Mutations in a nanobody designed against a putative bacterial pterin-4-alpha-carbinolamine dehydratase

The starting design was a 122-residue nanobody that sat on a helical surface of its target, a putative bacterial pterin-4-alpha-carbinolamine dehydratase. All structures and changes in binding described here were computed, and none was checked by experiment.

Target sequence: MAALSKAEIQEKLKSLPEWSLAGNEIHRKFTLKSFMPAIAFVNKIAEAAEQANHHPDITINYNQVSINLSTHSEGGITQKDFQLAETLDKIYSAGS

Starting design: QVQLQESGGGLVQPGGSLRLSCAASGYNDDNSVMNWVRQAPGEGREWVSGILLFIDLPYYADSVKGRFTIARDNVKNTLYLLMDSLKSDDTAVYYCARRKIIGGRLQTFDYWGQGTQVTVSS

Folding the sequences together gives this model.
Amino acid sequence: MAALSKAEIQEKLKSLPEWSLAGNEIHRKFTLKSFMPAIAFVNKIAEAAEQANHHPDITINYNQVSINLSTHSEGGITQKDFQLAETLDKIYSAGS
Amino acid sequence: QVQLQESGGGLVQPGGSLRLSCAASGYNDDNSVMNWVRQAPGEGREWVSGILLFIDLPYYADSVKGRFTIARDNVKNTLYLLMDSLKSDDTAVYYCARRKIIGGRLQTFDYWGQGTQVTVSS
């Protein structure tokens, strides 16, 4: 698995409209109703990350959960990052 | 075509337990959320619990957290709702129902079972 070119990243982002390129990472902010739902969402993300053996950077600000994804071992953004991003969107949607 | 059939309802005393089953056929979509929805007499439908199938990830309404457990048997395509510590206001018809996630968005319910009656009374 190799780091994607910027052109490849931009193409993949077209199918993930809530995600954006932020430096050498892809990023999305998720908004929950309040703090405890945000924590519950993070625990669900953690389960998915463990199953994928691929872990995001997670920041929690009250009801907002910011996710950054990259593949450190490849020095960039890979297909793994996009696969987990898609999974996280599904987890968020199922909770809505 | 998806077909959903609930069973396991009945009359139970407060504090009691029941297990509901939903036999499902005609679906295997990893983008499906399978759900339990209930309707008390004279009330609208209230979502109770759901499970995102591809990772077996459960979701619960606040009113049932800690008392109800959703689970499924992948081999049999059967969805369960284990209900403990039942209260009189859990009395309702319980439906099994499906939603899909398309393009990252949760769709409206597209298939419903016929329902199974749960009555909690002393």

Residues are numbered sequentially along each chain, not by an antibody scheme. Of the three binding loops, CDR2 made the broadest contact: Leu52, Phe54, Ile55, Leu57, Pro58 and Tyr59 covered target Ile91 and its surroundings. In CDR1, Asn31 hydrogen-bonded to target Lys90, and Val33 touched target Ala94. In CDR3, Ile101, Gly104 and Leu106 gathered around target Ser93. Each mutant was made from the best design at that point, called the parent, and compared with it.

(1) Asparagine 28 in CDR1 was changed to threonine, and isoleucine 101 in CDR3 to tyrosine. Asn28 had no stable contact, while Ile101 lay against target Lys90 and Ser93. Predicted binding was stronger, and this mutant became the parent. Tyr101 rested on Lys90 and hydrogen-bonded to its backbone, although binder Leu52 lost contact with Lys90 and Gly104 lost its bond to Ser93. Thr28 did not engage the target, making tyrosine the likelier contributor, but this mutant did not separate the two.

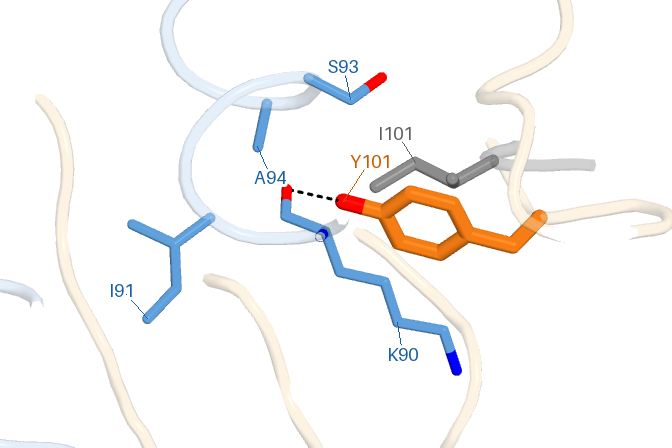
Isoleucine 101 to tyrosine, with the old side chain in gray, the new one in orange, and target Lys90, Ile91, Ser93 and Ala94 in blue. Each close-up shows one of several predicted models, with close polar atoms joined by dashes; some don't hold up in repeat predictions, and the text doesn't count them.

(2) Asparagine 31, the CDR1 residue hydrogen-bonded to target Lys90, was changed to aspartate. Predicted binding was essentially unchanged, so the parent was kept. Asp31 formed a salt bridge with Lys90, and binder Leu52 and Tyr59 gained packing against target Lys90 and Ile91, respectively. The cost of drawing water away from the charges may have offset their attraction.

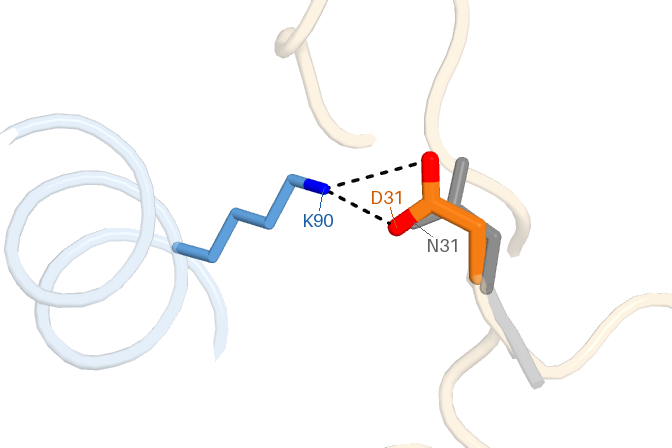
Asparagine 31 to aspartate, beside target Lys90.

(3) Leucine 57 in CDR2, which lay against target Lys44, Glu47 and Ile91, was changed to lysine. Predicted binding was much weaker. The mutant could not be placed reliably on the target, leaving its contacts unknown. A positive charge probably suited neither the nonpolar Ile91 nor the like-charged Lys44, despite the nearby glutamate.

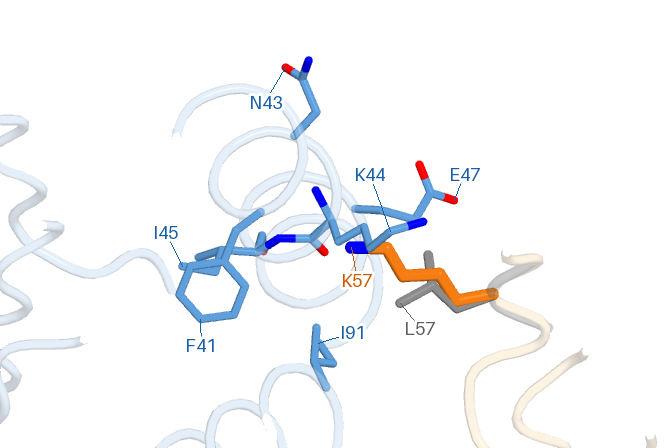
Leucine 57 to lysine, overlaid on the parent's pose near target Lys44, Glu47 and Ile91.

(4) Phenylalanine 54 in CDR2 was changed to tryptophan, enlarging a ring that rested on target Thr87 and Lys90. The result was far weaker predicted binding. No dependable model of the complex emerged, possibly because the double ring was too bulky for this site.

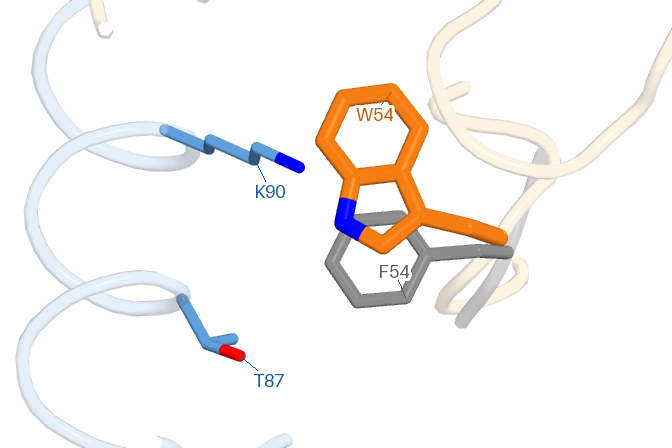
Phenylalanine 54 to tryptophan, overlaid on the parent's pose beside target Thr87 and Lys90.

(5) Two CDR2 neighbors were changed together, leucine 57 to tryptophan and proline 58 to glutamine. Leu57 touched target Lys44, Glu47 and Ile91, and the Pro58 backbone hydrogen-bonded to Lys44. The mutant was predicted to bind much more weakly, and its placement was uncertain. Crowding by tryptophan, loss of proline's backbone rigidity, or both could have been responsible.

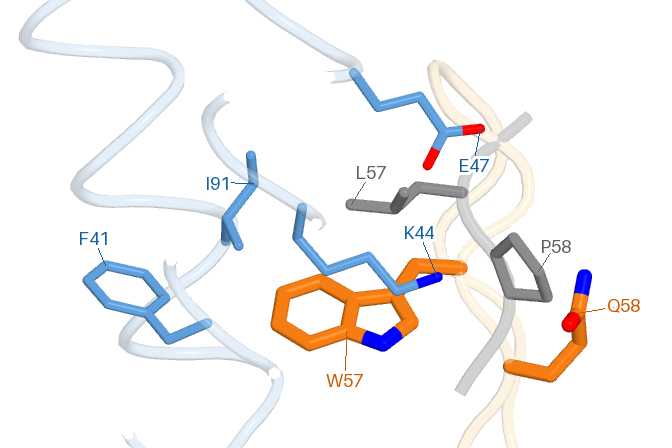
Leucine 57 to tryptophan and proline 58 to glutamine, with target Phe41, Lys44, Glu47 and Ile91.

(6) Isoleucine 55 in CDR2 was changed to tyrosine. The isoleucine sat against target Gln51 and Ile91, with its backbone hydrogen-bonded to Gln51. Predicted binding weakened sharply. Tyr55 instead touched target Ala48 and Thr87 and hydrogen-bonded to the latter. Binder Tyr101 gained a bond to target Ser93, but Phe54 lost its packing and Leu106 left target Ala94. The larger ring apparently disturbed the surrounding fit.

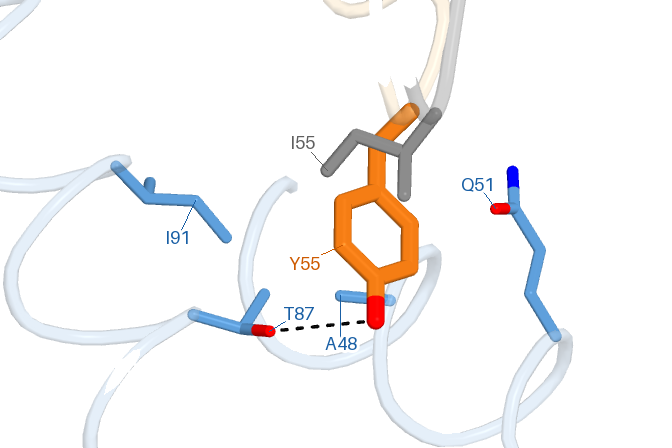
Isoleucine 55 to tyrosine, among target Ala48, Gln51, Thr87 and Ile91.

(7) Tyrosine 59 in CDR2 was changed to leucine. The tyrosine contacted target Lys44, Ala94 and Gly95 and hydrogen-bonded to the backbone of Ile91. Predicted binding was far weaker, and no reliable arrangement was found. Leucine offered neither a flat ring nor a hydroxyl, and either loss may have mattered.

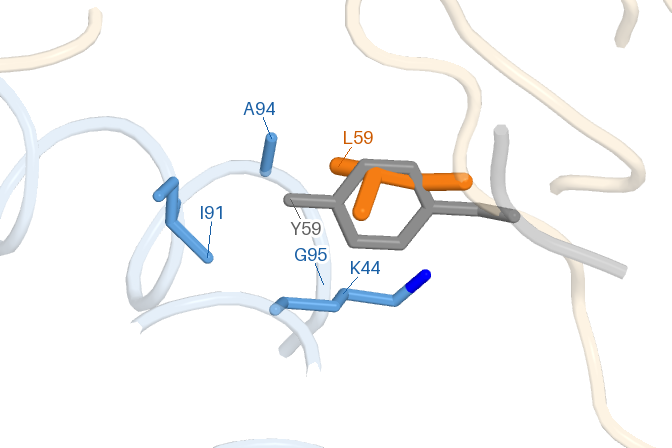
Tyrosine 59 to leucine, with target Lys44, Ile91, Ala94 and Gly95.

(8) Isoleucine 55 was changed to valine, shortening by one carbon the side chain that met target Gln51 and Ile91. This made predicted binding much weaker. Val55 kept the backbone hydrogen bond to Gln51 but no longer packed against either residue, suggesting that the position depended on the reach of its side chain.

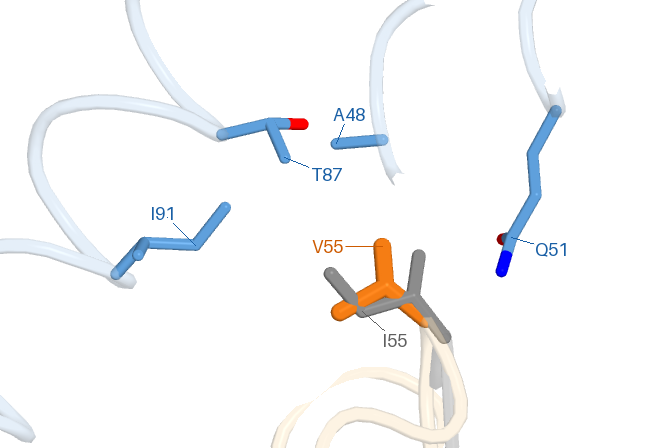
Isoleucine 55 to valine, among target Ala48, Gln51, Thr87 and Ile91.

(9) Tyrosine 59, which lay across target Lys44, Ala94 and Gly95 and bonded to the Ile91 backbone, was changed to histidine. Much weaker binding was predicted, with no trustworthy pose. Histidine is aromatic and can donate a hydrogen bond, but it is shorter. Together with the leucine result, this suggested a need for tyrosine's full length and terminal hydroxyl.

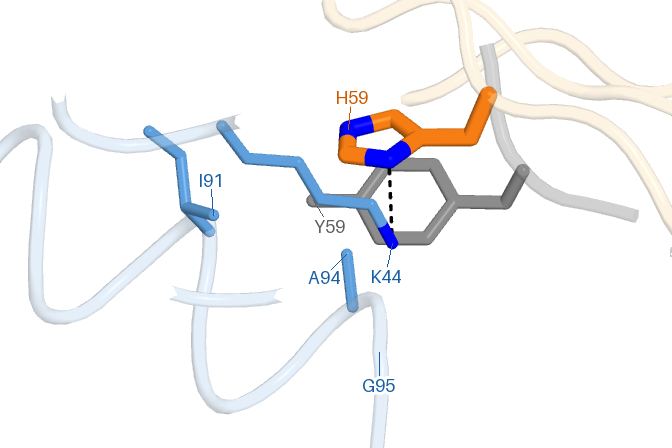
Tyrosine 59 to histidine, with target Lys44, Ile91, Ala94 and Gly95.

(10) Glycine 104 in CDR3, which had no persistent target contact in the parent, was changed to alanine. Predicted binding strengthened, and the mutation was carried forward. Ala104 rested against target Asp89. Its methyl group probably filled a small gap, and it may also have reduced the flexibility of the loop.

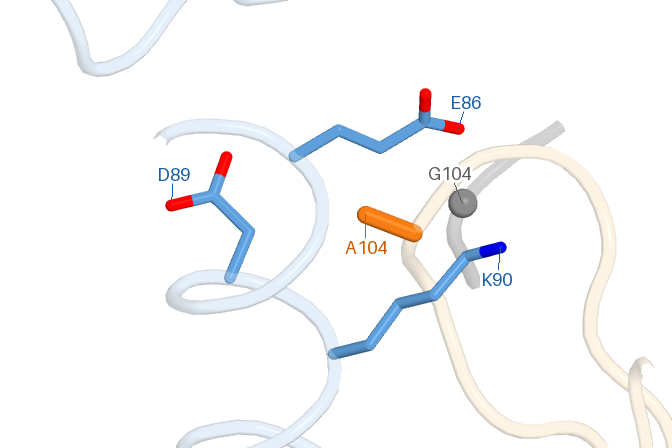
Glycine 104 to alanine, near target Glu86, Asp89 and Lys90.

(11) Isoleucine 55 was changed to leucine, and tyrosine 101 to isoleucine. Ile55 packed against target Gln51 and Ile91, and Tyr101 against Lys90, with hydrogen bonds to Gln51 and Lys90, respectively. The pair gave far weaker predicted binding. Leu55 touched only Ile91, and Ile101 touched Lys90 without the bond. Both sites lost interactions, so the effect could not be assigned to either.

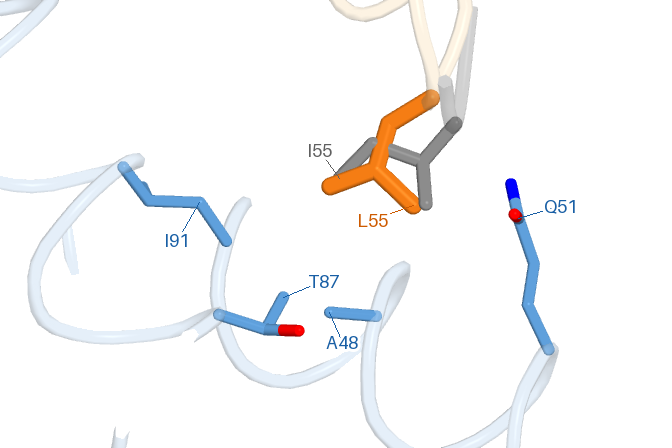
Isoleucine 55 to leucine, among target Ala48, Gln51, Thr87 and Ile91.

(12) Tyrosine 101 was changed to aspartate, replacing the residue that lay on target Lys90 and bonded to its backbone. Predicted binding became much weaker, and the complex could not be modelled with confidence. Any attraction between the short acidic side chain and the lysine apparently failed to replace tyrosine's packing and reach.

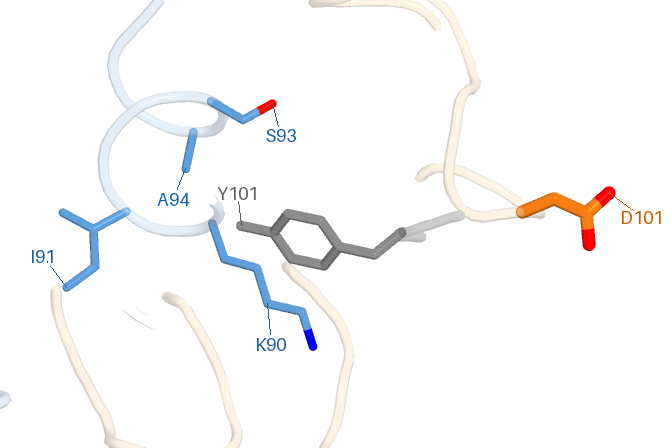
Tyrosine 101 to aspartate, overlaid on the parent's pose near target Lys90, Ile91, Ser93 and Ala94.

(13) Tyrosine 101, with its packing and hydrogen bond at target Lys90, was changed to isoleucine on its own. The mutant's predicted binding was far weaker. Ile101 kept the packing but not the bond, while binder Val33 gained contact with target Ala94 and the Ala104 backbone bonded to target Ser93. This reversion isolated the benefit of tyrosine, which probably came in part from its bond to the Lys90 backbone.

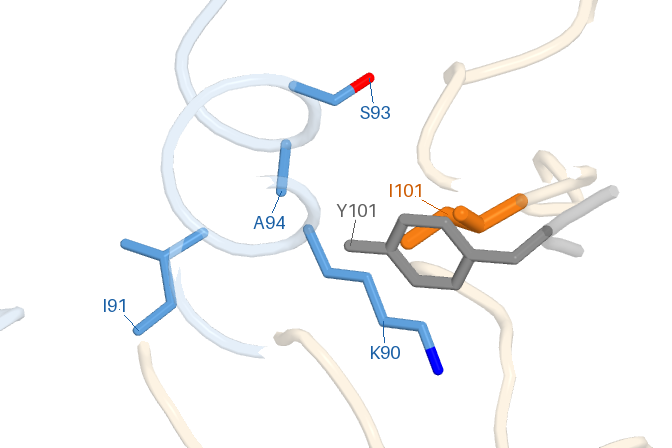
Tyrosine 101 to isoleucine, with target Lys90, Ile91, Ser93 and Ala94.

(14) Tyrosine 101 was changed to asparagine, putting a small neutral amide where the ring had met target Lys90. Predicted binding weakened greatly. The nanobody adopted a different pose, in which Asn101 made no lasting target contact. The ability to hydrogen-bond seemed insufficient without tyrosine's length and surface.

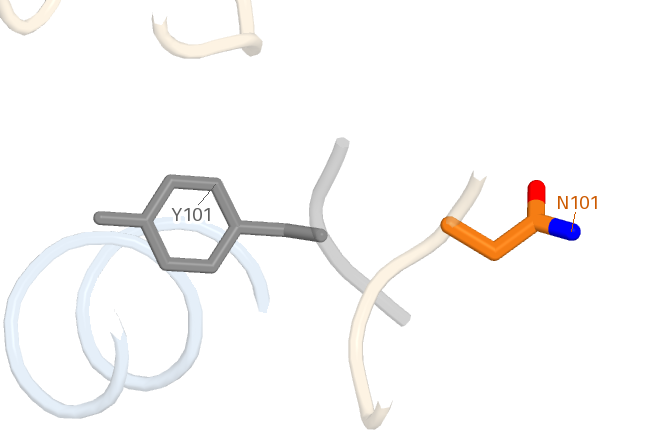
Tyrosine 101 to asparagine, with the parent overlaid on the mutant's pose and no target residue near enough to draw.

(15) In CDR3, tyrosine 101 was changed to leucine and alanine 104 to glycine. These residues had contacted target Lys90 and Asp89, respectively. Binding was predicted to be much weaker. Leu101 touched Lys90 without hydrogen-bonding, Gly104 exchanged the Asp89 contact for a backbone bond to target Ser93, and binder Leu52 regained contact with Lys90. Each mutation removed a residue favored in a single mutant, so both plausibly contributed.

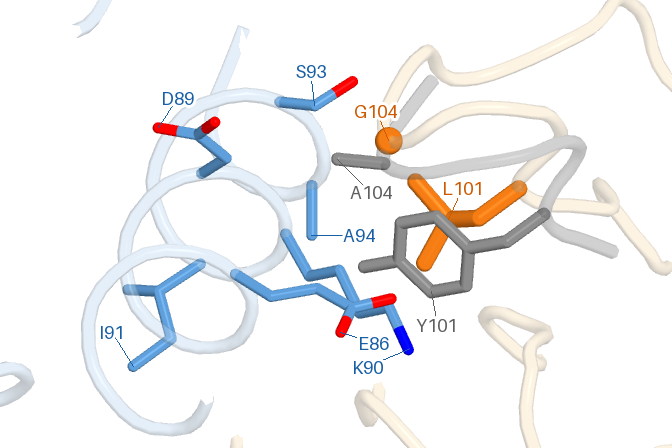
Tyrosine 101 to leucine and alanine 104 to glycine, with target residues including Asp89, Lys90 and Ser93.

(16) Asparagine 31 was changed to glutamine, lengthening the side chain that hydrogen-bonded to target Lys90. Far weaker predicted binding followed. The pose shifted, and Gln31 had no stable partner on the target. Because aspartate had been tolerated here, length appeared to matter more than charge.

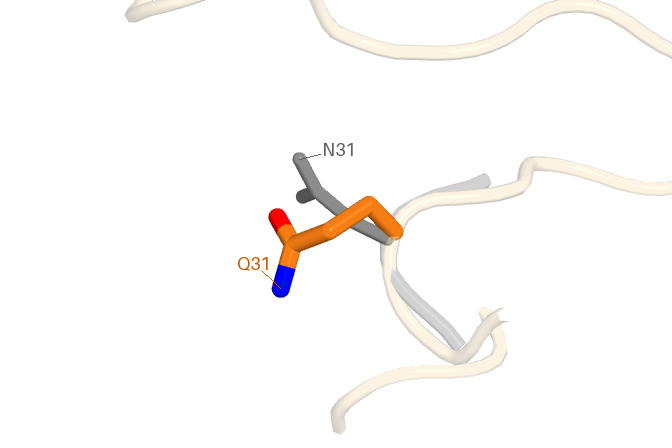
Asparagine 31 to glutamine, with the parent overlaid on the mutant's pose and no target residue near enough to draw.

(17) Phenylalanine 54, whose ring lay against target Thr87 and Lys90, was changed to glutamine. Predicted binding was stronger, making this mutant the new parent. Gln54 hydrogen-bonded to both residues, and neighboring binder Ile55 gained contact with target Ala48. A slim, flexible amide probably matched these polar residues better than an aromatic ring did.

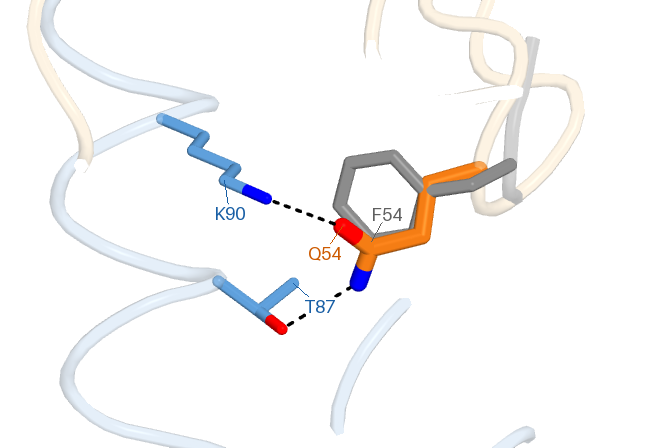
Phenylalanine 54 to glutamine, beside target Thr87 and Lys90.

(18) Glutamine 54, now bonded to target Thr87 and Lys90, was changed to tryptophan. The mutation left predicted binding much weaker. Trp54 leaned on Lys90 and made neither bond. The binder's Ala104 backbone gained a bond to target Ser93, but Leu106 lost its contacts with that serine and Ile55 left target Ala48. As with the earlier tryptophan here, excess bulk was a likely cause.

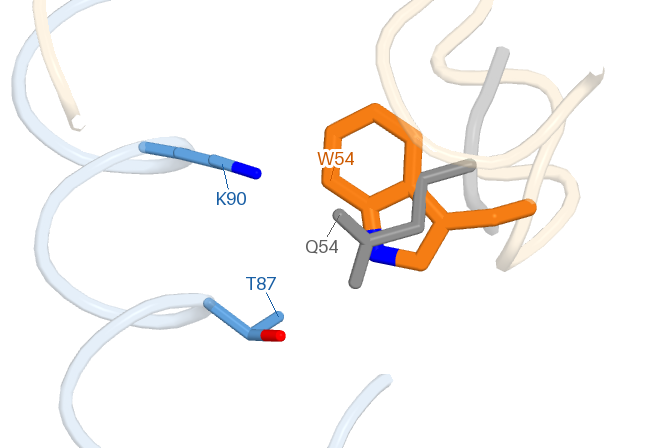
Glutamine 54 to tryptophan, beside target Thr87 and Lys90.

(19) Tyrosine 101, still lying on target Lys90 and bonded to its backbone, was changed to isoleucine in the parent carrying Gln54. Predicted binding was weaker, and the parent was retained. Ile101 again kept only the packing, consistent with a contribution from the hydrogen bond. The contacts did not explain why the penalty was smaller than before.

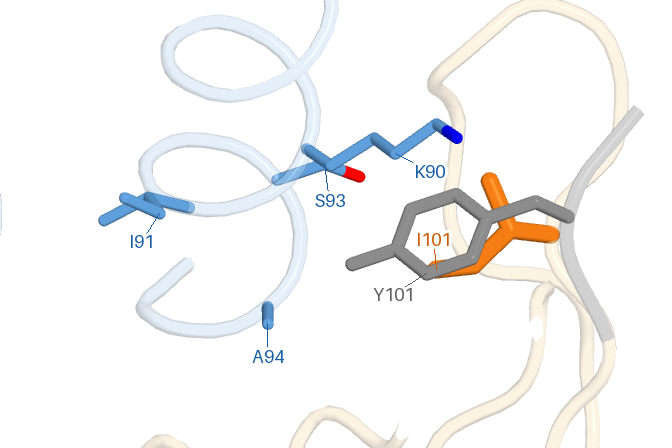
Tyrosine 101 to isoleucine, near target Lys90, Ile91, Ser93 and Ala94.

The best design overall was mutant 17, whose predicted binding was far stronger than that of the start and whose interface was modelled with confidence. It carried asparagine 28 to threonine, phenylalanine 54 to glutamine, isoleucine 101 to tyrosine and glycine 104 to alanine.

Final design: QVQLQESGGGLVQPGGSLRLSCAASGYTDDNSVMNWVRQAPGEGREWVSGILLQIDLPYYADSVKGRFTIARDNVKNTLYLLMDSLKSDDTAVYYCARRKYIGARLQTFDYWGQGTQVTVSS

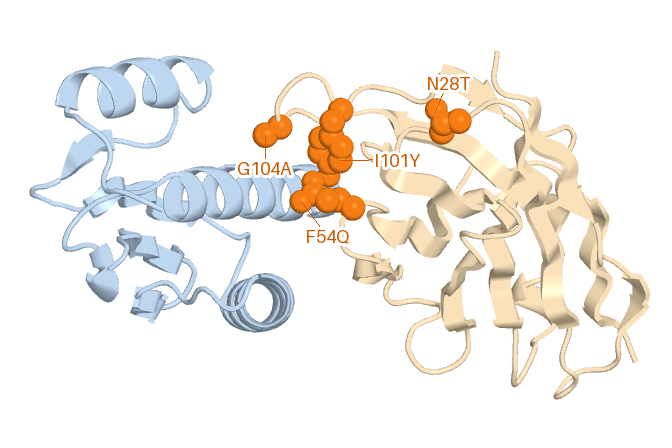
The whole final complex, with the target in pale blue, the binder in pale orange and the side chains that differ from the start as orange spheres.

The predictions favored a binder that fitted closely around target Ile91 and offered hydrogen bonds to target Lys90. Around Ile91, the preferred binder residues were the nonpolar Ile55 and Leu57, together with Tyr59, which reached the target backbone. Around Lys90, they were a short asparagine or aspartate at position 31, a glutamine at 54 that also bonded to target Thr87, and a tyrosine at 101 that combined packing with a bond to the backbone. Alanine was favored over glycine at 104, opposite target Asp89. Binder Leu52, Pro58 and Leu106 completed the interface but were not tested individually.

The predictions argued against tryptophan at 54, the shorter valine or larger tyrosine at 55, lysine at 57, a longer amide at 31, and every replacement tried for Tyr59 or Tyr101. No added charge improved predicted binding, even beside an oppositely charged target residue. In the models, this surface favored neutral side chains of the length and shape needed to reach their partners without crowding their neighbors.